# Designing a minibinder against L-threonylcarbamoyladenylate synthase

An arginine on one of the target's strands sits among three parts of the binder: its first helix, its third helix and its C-terminal tail. The target is a bacterial L-threonylcarbamoyladenylate synthase, and the binder has 63 residues.

Target sequence: MKLDWQKGIKILKSGGVGVVPTDTLYGLVASTDSKKAVEKIYKIKDRDKNKALIVLIHSLKDLEKFGIKIDKVEVKILKKFWPREVSILLPCRNIKFKYIHRGTGEIAFRMIGKKHKSLHDLIKRVGPIVAPSANKESDKPAGTIKQAREYFGDNVDFYINYGKRMGEPSTLIRIKNGSIEILRQGKVFLV

Starting binder: MSEDERLRRFLMRQLEELYKRFRGDKEFRERYREIRRLLRRGDNKEAKRLMWELDRRYVYDIV

Backbone model:
Amino acid sequence: MKLDWQKGIKILKSGGVGVVPTDTLYGLVASTDSKKAVEKIYKIKDRDKNKALIVLIHSLKDLEKFGIKIDKVEVKILKKFWPREVSILLPCRNIKFKYIHRGTGEIAFRMIGKKHKSLHDLIKRVGPIVAPSANKESDKPAGTIKQAREYFGDNVDFYINYGKRMGEPSTLIRIKNGSIEILRQGKVFLV
Amino acid sequence: MSEDERLRRFLMRQLEELYKRFRGDKEFRERYREIRRLLRRGDNKEAKRLMWELDRRYVYDIV
Repeated sequence: MKLDWQKGIKILKSGGVGVVPTDTLYGLVASTDSKKAVEKIYKIKDRDKNKALIVLIHSLKDLEKFGIKIDKVEVKILKKFWPREVSILLPCRNIKFKYIHRGTGEIAFRMIGKKHKSLHDLIKRVGPIVAPSANKESDKPAGTIKQAREYFGDNVDFYINYGKRMGEPSTLIRIKNGSIEILRQGKVFLV
Repeated sequence: MSEDERLRRFLMRQLEELYKRFRGDKEFRERYREIRRLLRRGDNKEAKRLMWELDRRYVYDIV
């Protein structure tokens, strides 16, 4: 188990891609430090180039990497939700990160807490990772590694098997000017 | 108001907002009608599940 995660960390740092369990569903992941690996995710998912990706972080400090400045009010809001299964859209328009935000002007983030220790430690060691669902664009998210292998085969460099991961995706919100907008009701009931 | 009533109102509002954006798409209209039908008869759990599929297809593919 821990050995599989250590192997995944090495592969991600080298610009590979993997399927890992997250705090919700299986994710197809790559380091945000590798533009090439992020583009590979779009290719193997047959993903619309204009759809932005979610980024998983291990701490609020990781947001600085993307040039995202959050004030005291916004920090309090983020801490109310994270590290729960809530994805949060934050403004990001810097051209440097267009390979992630795809021109939308925002990136969805989620902070992974220590109760998901292996994933948390992976993100701490690798840095922030992109993590769309593990499926091709029109398909249902993979609920098992068997399904993920059927979708991606050898185009994915590693798979970490935590059995069935079916159920609710994260709840999605947007924070803008201190206000909260609920965009999807998922695992954390907020409506 | 109960959680179930709040969920139904939220899902109906979300569905109608997406309709404004995507009503020109035939597949969207088919999914819209099914989800609306479920909401009218109070099957909010199944409606929510189909809304996740709709959202993934047209808006956000986020785990």

Every structure and outcome here is a prediction, with no binding measurement behind it. Each trial mutates the best design so far, called the template.

## Trial 1: E to Y at position 3, I to E at position 62

Q: Binder E3, in helix 1, rests on target F189. In the tail, I62 packs against target I54 and L172, its backbone hydrogen-bonding to R184. Would this variant outcompete the template?

A: No, it is predicted to lose badly. Y3 adds target V191, while E62 forms a salt bridge with R184 but leaves L172. A charge may suit that hydrophobic patch poorly, though the mutations are not separated.

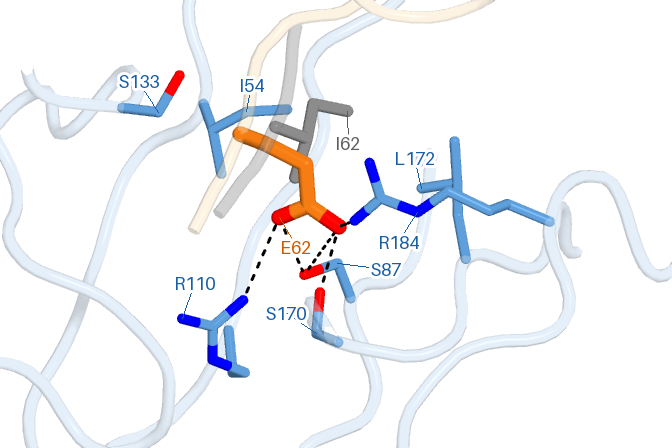
I to E at position 62 near target I54, L172 and R184, with the old side chain gray, the new one orange and target residues blue. These views use one predicted model apiece and draw its polar contacts as dashes; a bond that most other predictions lack is treated as absent in the text.

## Trial 2: L to A at position 7, I to T at position 62

Q: Binder L7 lies against target Q185, and I62 against I54 and L172. Is binding better after these mutations, or not?

A: Not better; it is modelled as far worse. A7 only grazes target V191. T62 hydrogen-bonds to R184 but misses L172. Both side chains shrink, so lost packing is a likely cause.

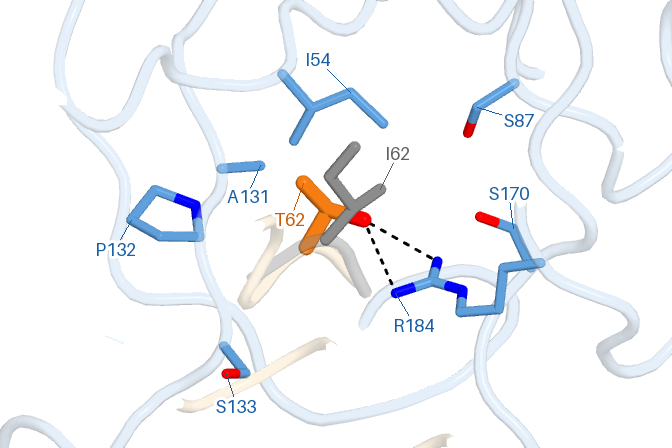
I to T at position 62, with target I54 and R184.

## Trial 3: R to D at position 57, D to E at position 61

Q: Binder R57, in helix 3, brushes target K51 and S138. Tail residue D61 forms salt bridges with target K45 and R47 and hydrogen-bonds to S133. Would this variant bind any differently?

A: Yes, much more weakly, by prediction. D57 still brushes K51. E61 keeps the salt bridges and gains target N135, but nears E137. Repulsion there may contribute, as may the charge reversal at 57.

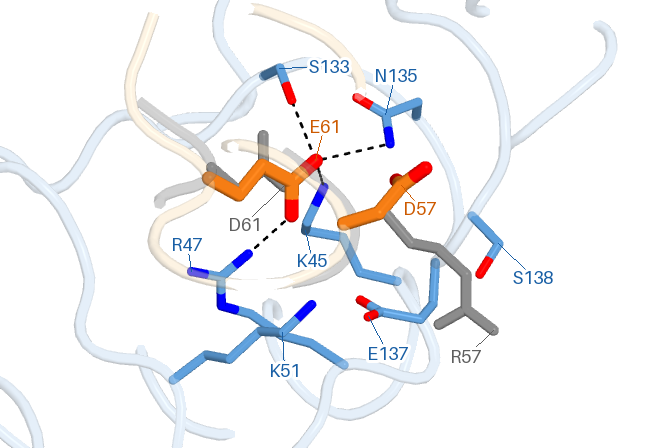
R to D at position 57 and D to E at position 61, with target K45, R47, K51 and E137.

## Trial 4: R to F at position 6, K to D at position 48

Q: Binder R6 packs against target V191 and hydrogen-bonds to its backbone. K48, in helix 3, pairs with target E168. Do these mutations strengthen or weaken the complex?

A: They are predicted to weaken it greatly, and the binder can no longer be placed reliably. With no contacts to read, we can only infer that a lost hydrogen bond or an acid facing E168 may hurt.

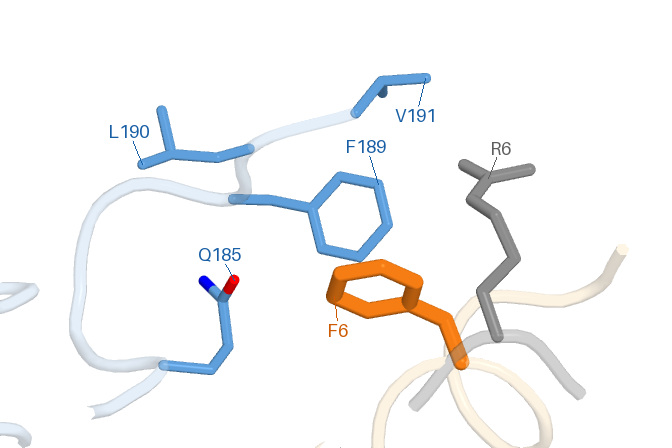
R to F at position 6, with target F189 and V191.

## Trial 5: I to Y at position 62

Q: Binder I62 contacts target I54, L172 and R184. Should I expect this mutation to leave binding intact, or change it?

A: Expect a change for the better. Y62 keeps those contacts and extends to target A52, L53 and A108. Its ring probably fills the hydrophobic pocket more completely. This variant becomes the template.

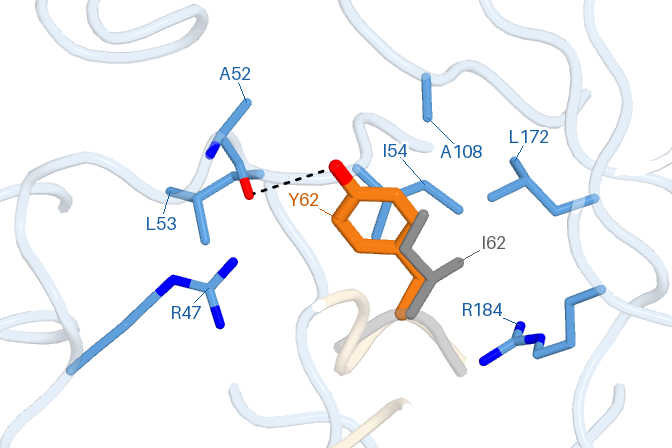
I to Y at position 62, with target A52, L53, I54, A108 and L172.

## Trial 6: E to L at position 53, D to N at position 61

Q: Binder E53, in helix 3, skims target K140, while D61 pairs with K45 and R47. Would this variant outcompete the template?

A: No, it would plausibly lose by a wide margin. L53 finds no lasting partner, and N61 trades the salt bridges for a hydrogen bond to target R184. Losing the charge beside those basic residues is the likelier cause.

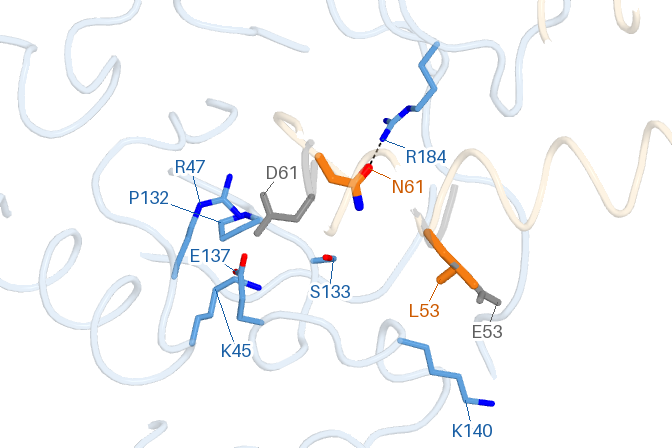
E to L at position 53 and D to N at position 61, with target K45, R47, K140 and R184.

## Trial 7: W to M at position 52, V to E at position 63

Q: Binder W52 covers target E168, P169, R184 and G186 and hydrogen-bonds to the Q185 backbone. The terminal V63 nestles among target T22, L25, A131 and S133. Is binding better after these mutations, or not?

A: It is predicted to be worse. M52 retains only P169 and G186. E63 gains P169 but gives up T22 and A131. Either loss could matter.

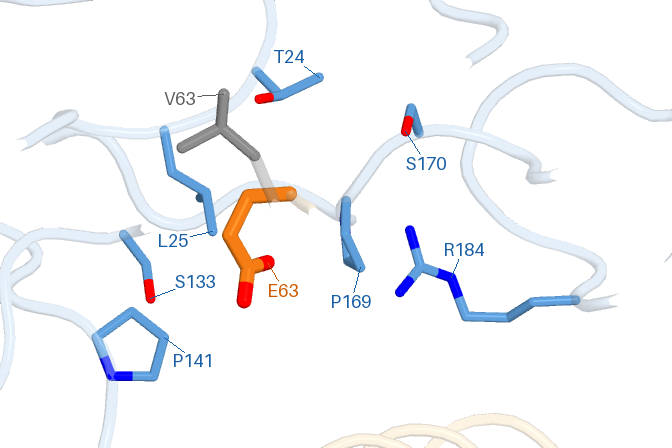
V to E at position 63, with target L25, S133 and P169.

## Trial 8: Y to L at position 60, V to I at position 63

Q: Binder Y60, in the tail, lies on target L172 and L183, and V63 occupies the pocket by T22. Would this variant bind any differently?

A: Yes, more weakly in the model. L60 merely grazes target K51 and L172, whereas I63 packs much as valine does. That points to the missing ring, without proving it.

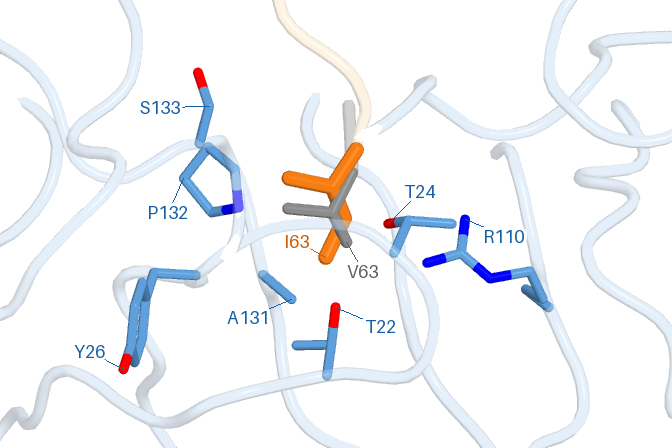
V to I at position 63, with target T22, A131 and S133.

## Trial 9: V to Y at position 59, V to S at position 63

Q: Binder V59, ending helix 3, brushes target K51, and V63 packs against T22, L25, A131 and S133. Do these mutations strengthen or weaken the complex?

A: They weaken the predicted complex. Y59 adds no contact. S63 hydrogen-bonds to target R110 and the A131 backbone but loses valine's packing, perhaps leaving the pocket underfilled.

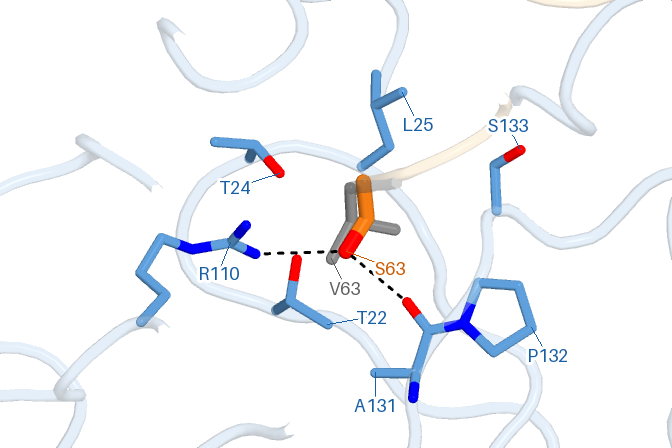
V to S at position 63, with target R110 and A131.

## Trial 10: L to I at position 7, F to W at position 10

Q: Binder L7 touches target Q185, and neighbouring F10 sits on I182, R184, Q185 and V191. Should I expect these mutations to leave binding intact, or change it?

A: Expect a change for the worse. I7 moves from Q185 to target F189, and W10 adds L183. The altered shapes may seat helix 1 less well despite the extra contact.

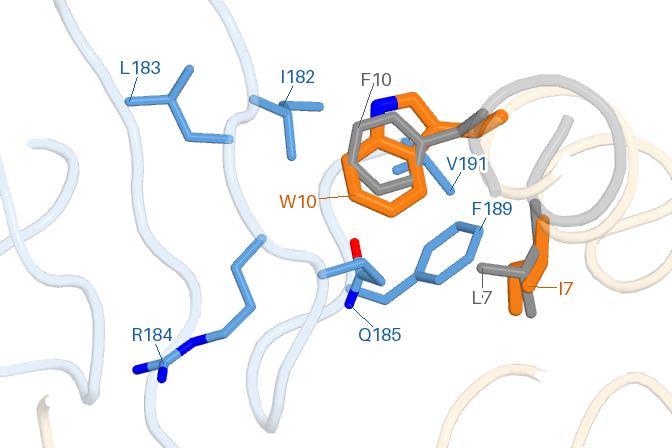
L to I at position 7 and F to W at position 10, with target L183, Q185 and F189.

## Trial 11: E to R at position 3, V to Q at position 63

Q: Binder E3 rests on target F189, and V63 hydrogen-bonds to the target only through its backbone. Would this variant outcompete the template?

A: Yes, plausibly it would, and it becomes the template. R3 stays on F189. Q63 hydrogen-bonds to target T22, T24 and R110 and to the backbones of L25 and A131. Its long, neutral amide seems to match the pocket's polar lining, though R3 may share the credit.

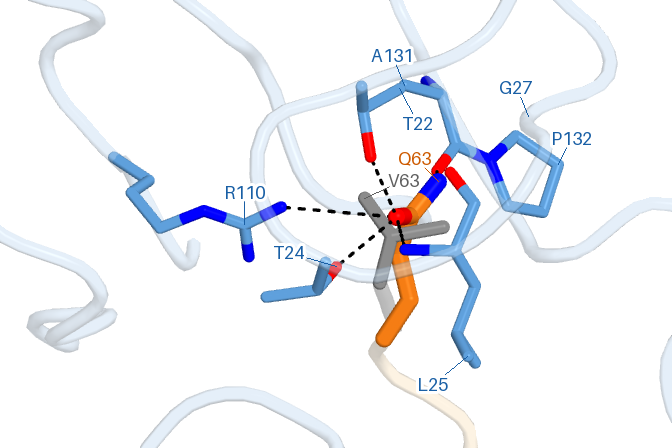
V to Q at position 63, with target T22, T24, L25, R110 and A131.

## Trial 12: L to K at position 7

Q: Binder L7 packs against target Q185. Is binding better after this mutation, or not?

A: No, predicted binding is far worse. K7 shifts to target F189, and binder R6 loses its hydrogen bond to V191. The long, charged side chain may unsettle the helix's fit.

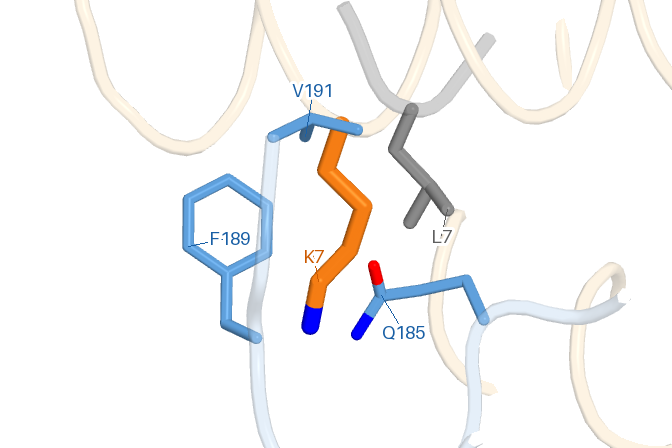
L to K at position 7, with target Q185 and F189.

## Trial 13: R to E at position 56

Q: Binder R56, in helix 3, leans on target P141, its backbone hydrogen-bonding to K51. Would this variant bind any differently?

A: No, essentially no differently in the prediction, so the template stays. E56 keeps the backbone bond, leaves P141, hydrogen-bonds to target N135 and approaches the like-charged E137. Gains and losses may cancel.

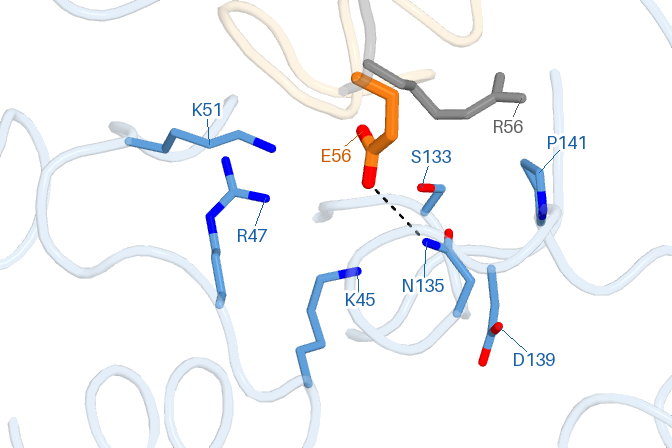
R to E at position 56, with target K51, N135 and P141.

## Trial 14: L to F at position 7

Q: Binder L7 sits against target Q185. Does this mutation strengthen or weaken the complex?

A: It sharply weakens the modelled complex. F7 touches target Q185, F189 and V191, but binder R6 stops packing on V191 and W52 leaves G186. The ring may crowd its neighbours.

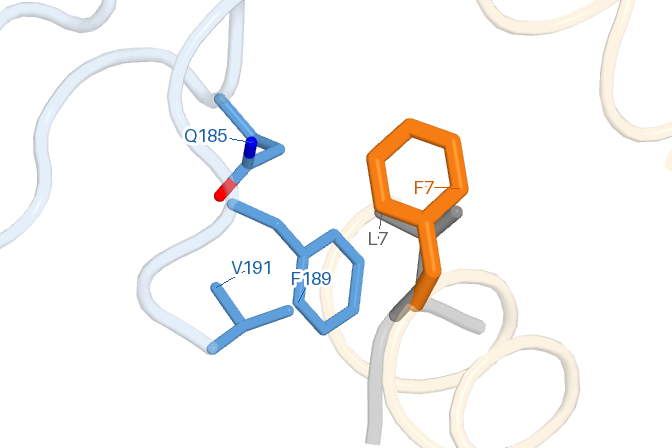
L to F at position 7, with target Q185, F189 and V191.

## Trial 15: E to K at position 17, K to N at position 48

Q: Binder E17, in helix 1, has no consistent target partner, and K48 forms a salt bridge with target E168. Should I expect these mutations to leave binding intact, or change it?

A: Expect a change for the better, making this the template. K17 just reaches target E181, and N48 swaps the salt bridge for a hydrogen bond to the Q185 backbone. Either that bond or better charge matching near E181 could be responsible.

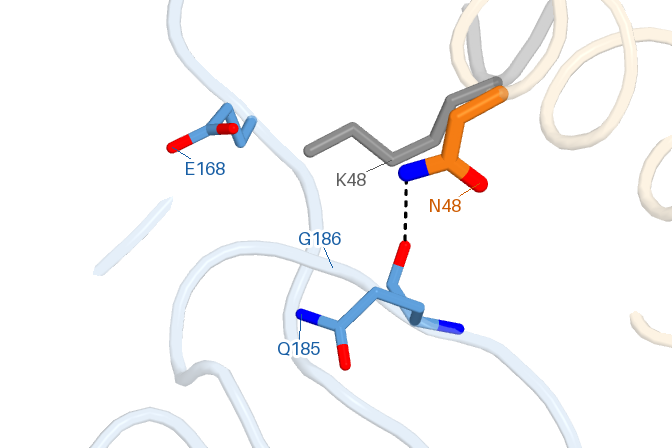
K to N at position 48, with target E168 and Q185.

## Trial 16: W to V at position 52, Y to W at position 62

Q: Binder W52 spans target E168, P169 and R184 to G186. Y62 packs against target L53, I54, L89, A108 and L172. Would this variant outcompete the template?

A: No, it is predicted to fall far behind. V52 keeps only P169 and R184. W62 loses L53, and binder Q63 loses its side-chain bond to target R110. Too little bulk at 52 or too much at 62 could explain it.

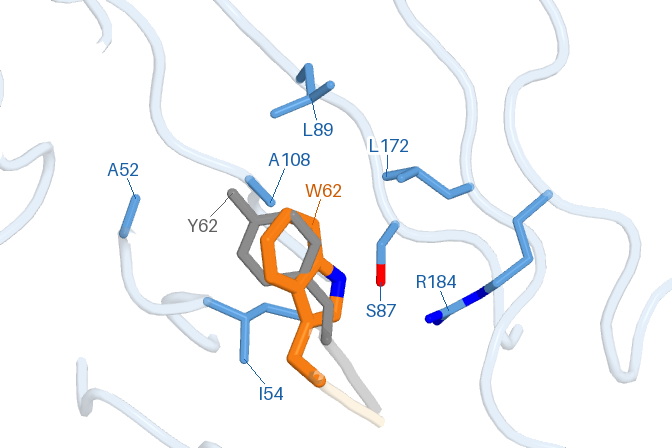
Y to W at position 62, with target I54, L89, A108 and L172.

## What this target wants from a binder

The best design comes from trial 15 and is predicted to bind far better than the start, with a confidently modelled interface. It carries R3, K17, N48, Y62 and Q63.

Final binder: MSRDERLRRFLMRQLEKLYKRFRGDKEFRERYREIRRLLRRGDNKEANRLMWELDRRYVYDYQ

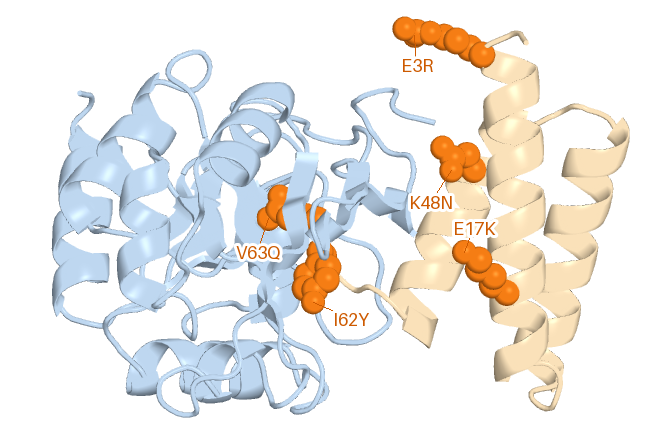
The final complex, with the target pale blue, the binder pale orange and side chains that differ from the start as orange spheres.

In the binder's tail, the predictions favor tyrosine at 62 for the hydrophobic pocket around target I54 and L172, the only gain traced to a single mutation. With less certainty, they favor an aromatic ring at 60, aspartate at 61 beside target R47, and glutamine at 63 for the polar groups around target T22 and R110.

On the helices, they favor R6, L7 and F10 against the target's C-terminal stretch, W52 over target P169 and R184, and N48 together with K17. Position 56 tolerates either charge.

Avoid lysine or phenylalanine at binder position 7. Paired mutations also caution against shrinking 52 or 60, replacing the aspartate at 61, or putting a small polar or acidic residue at 62. Extra contacts alone do not ensure better predicted binding.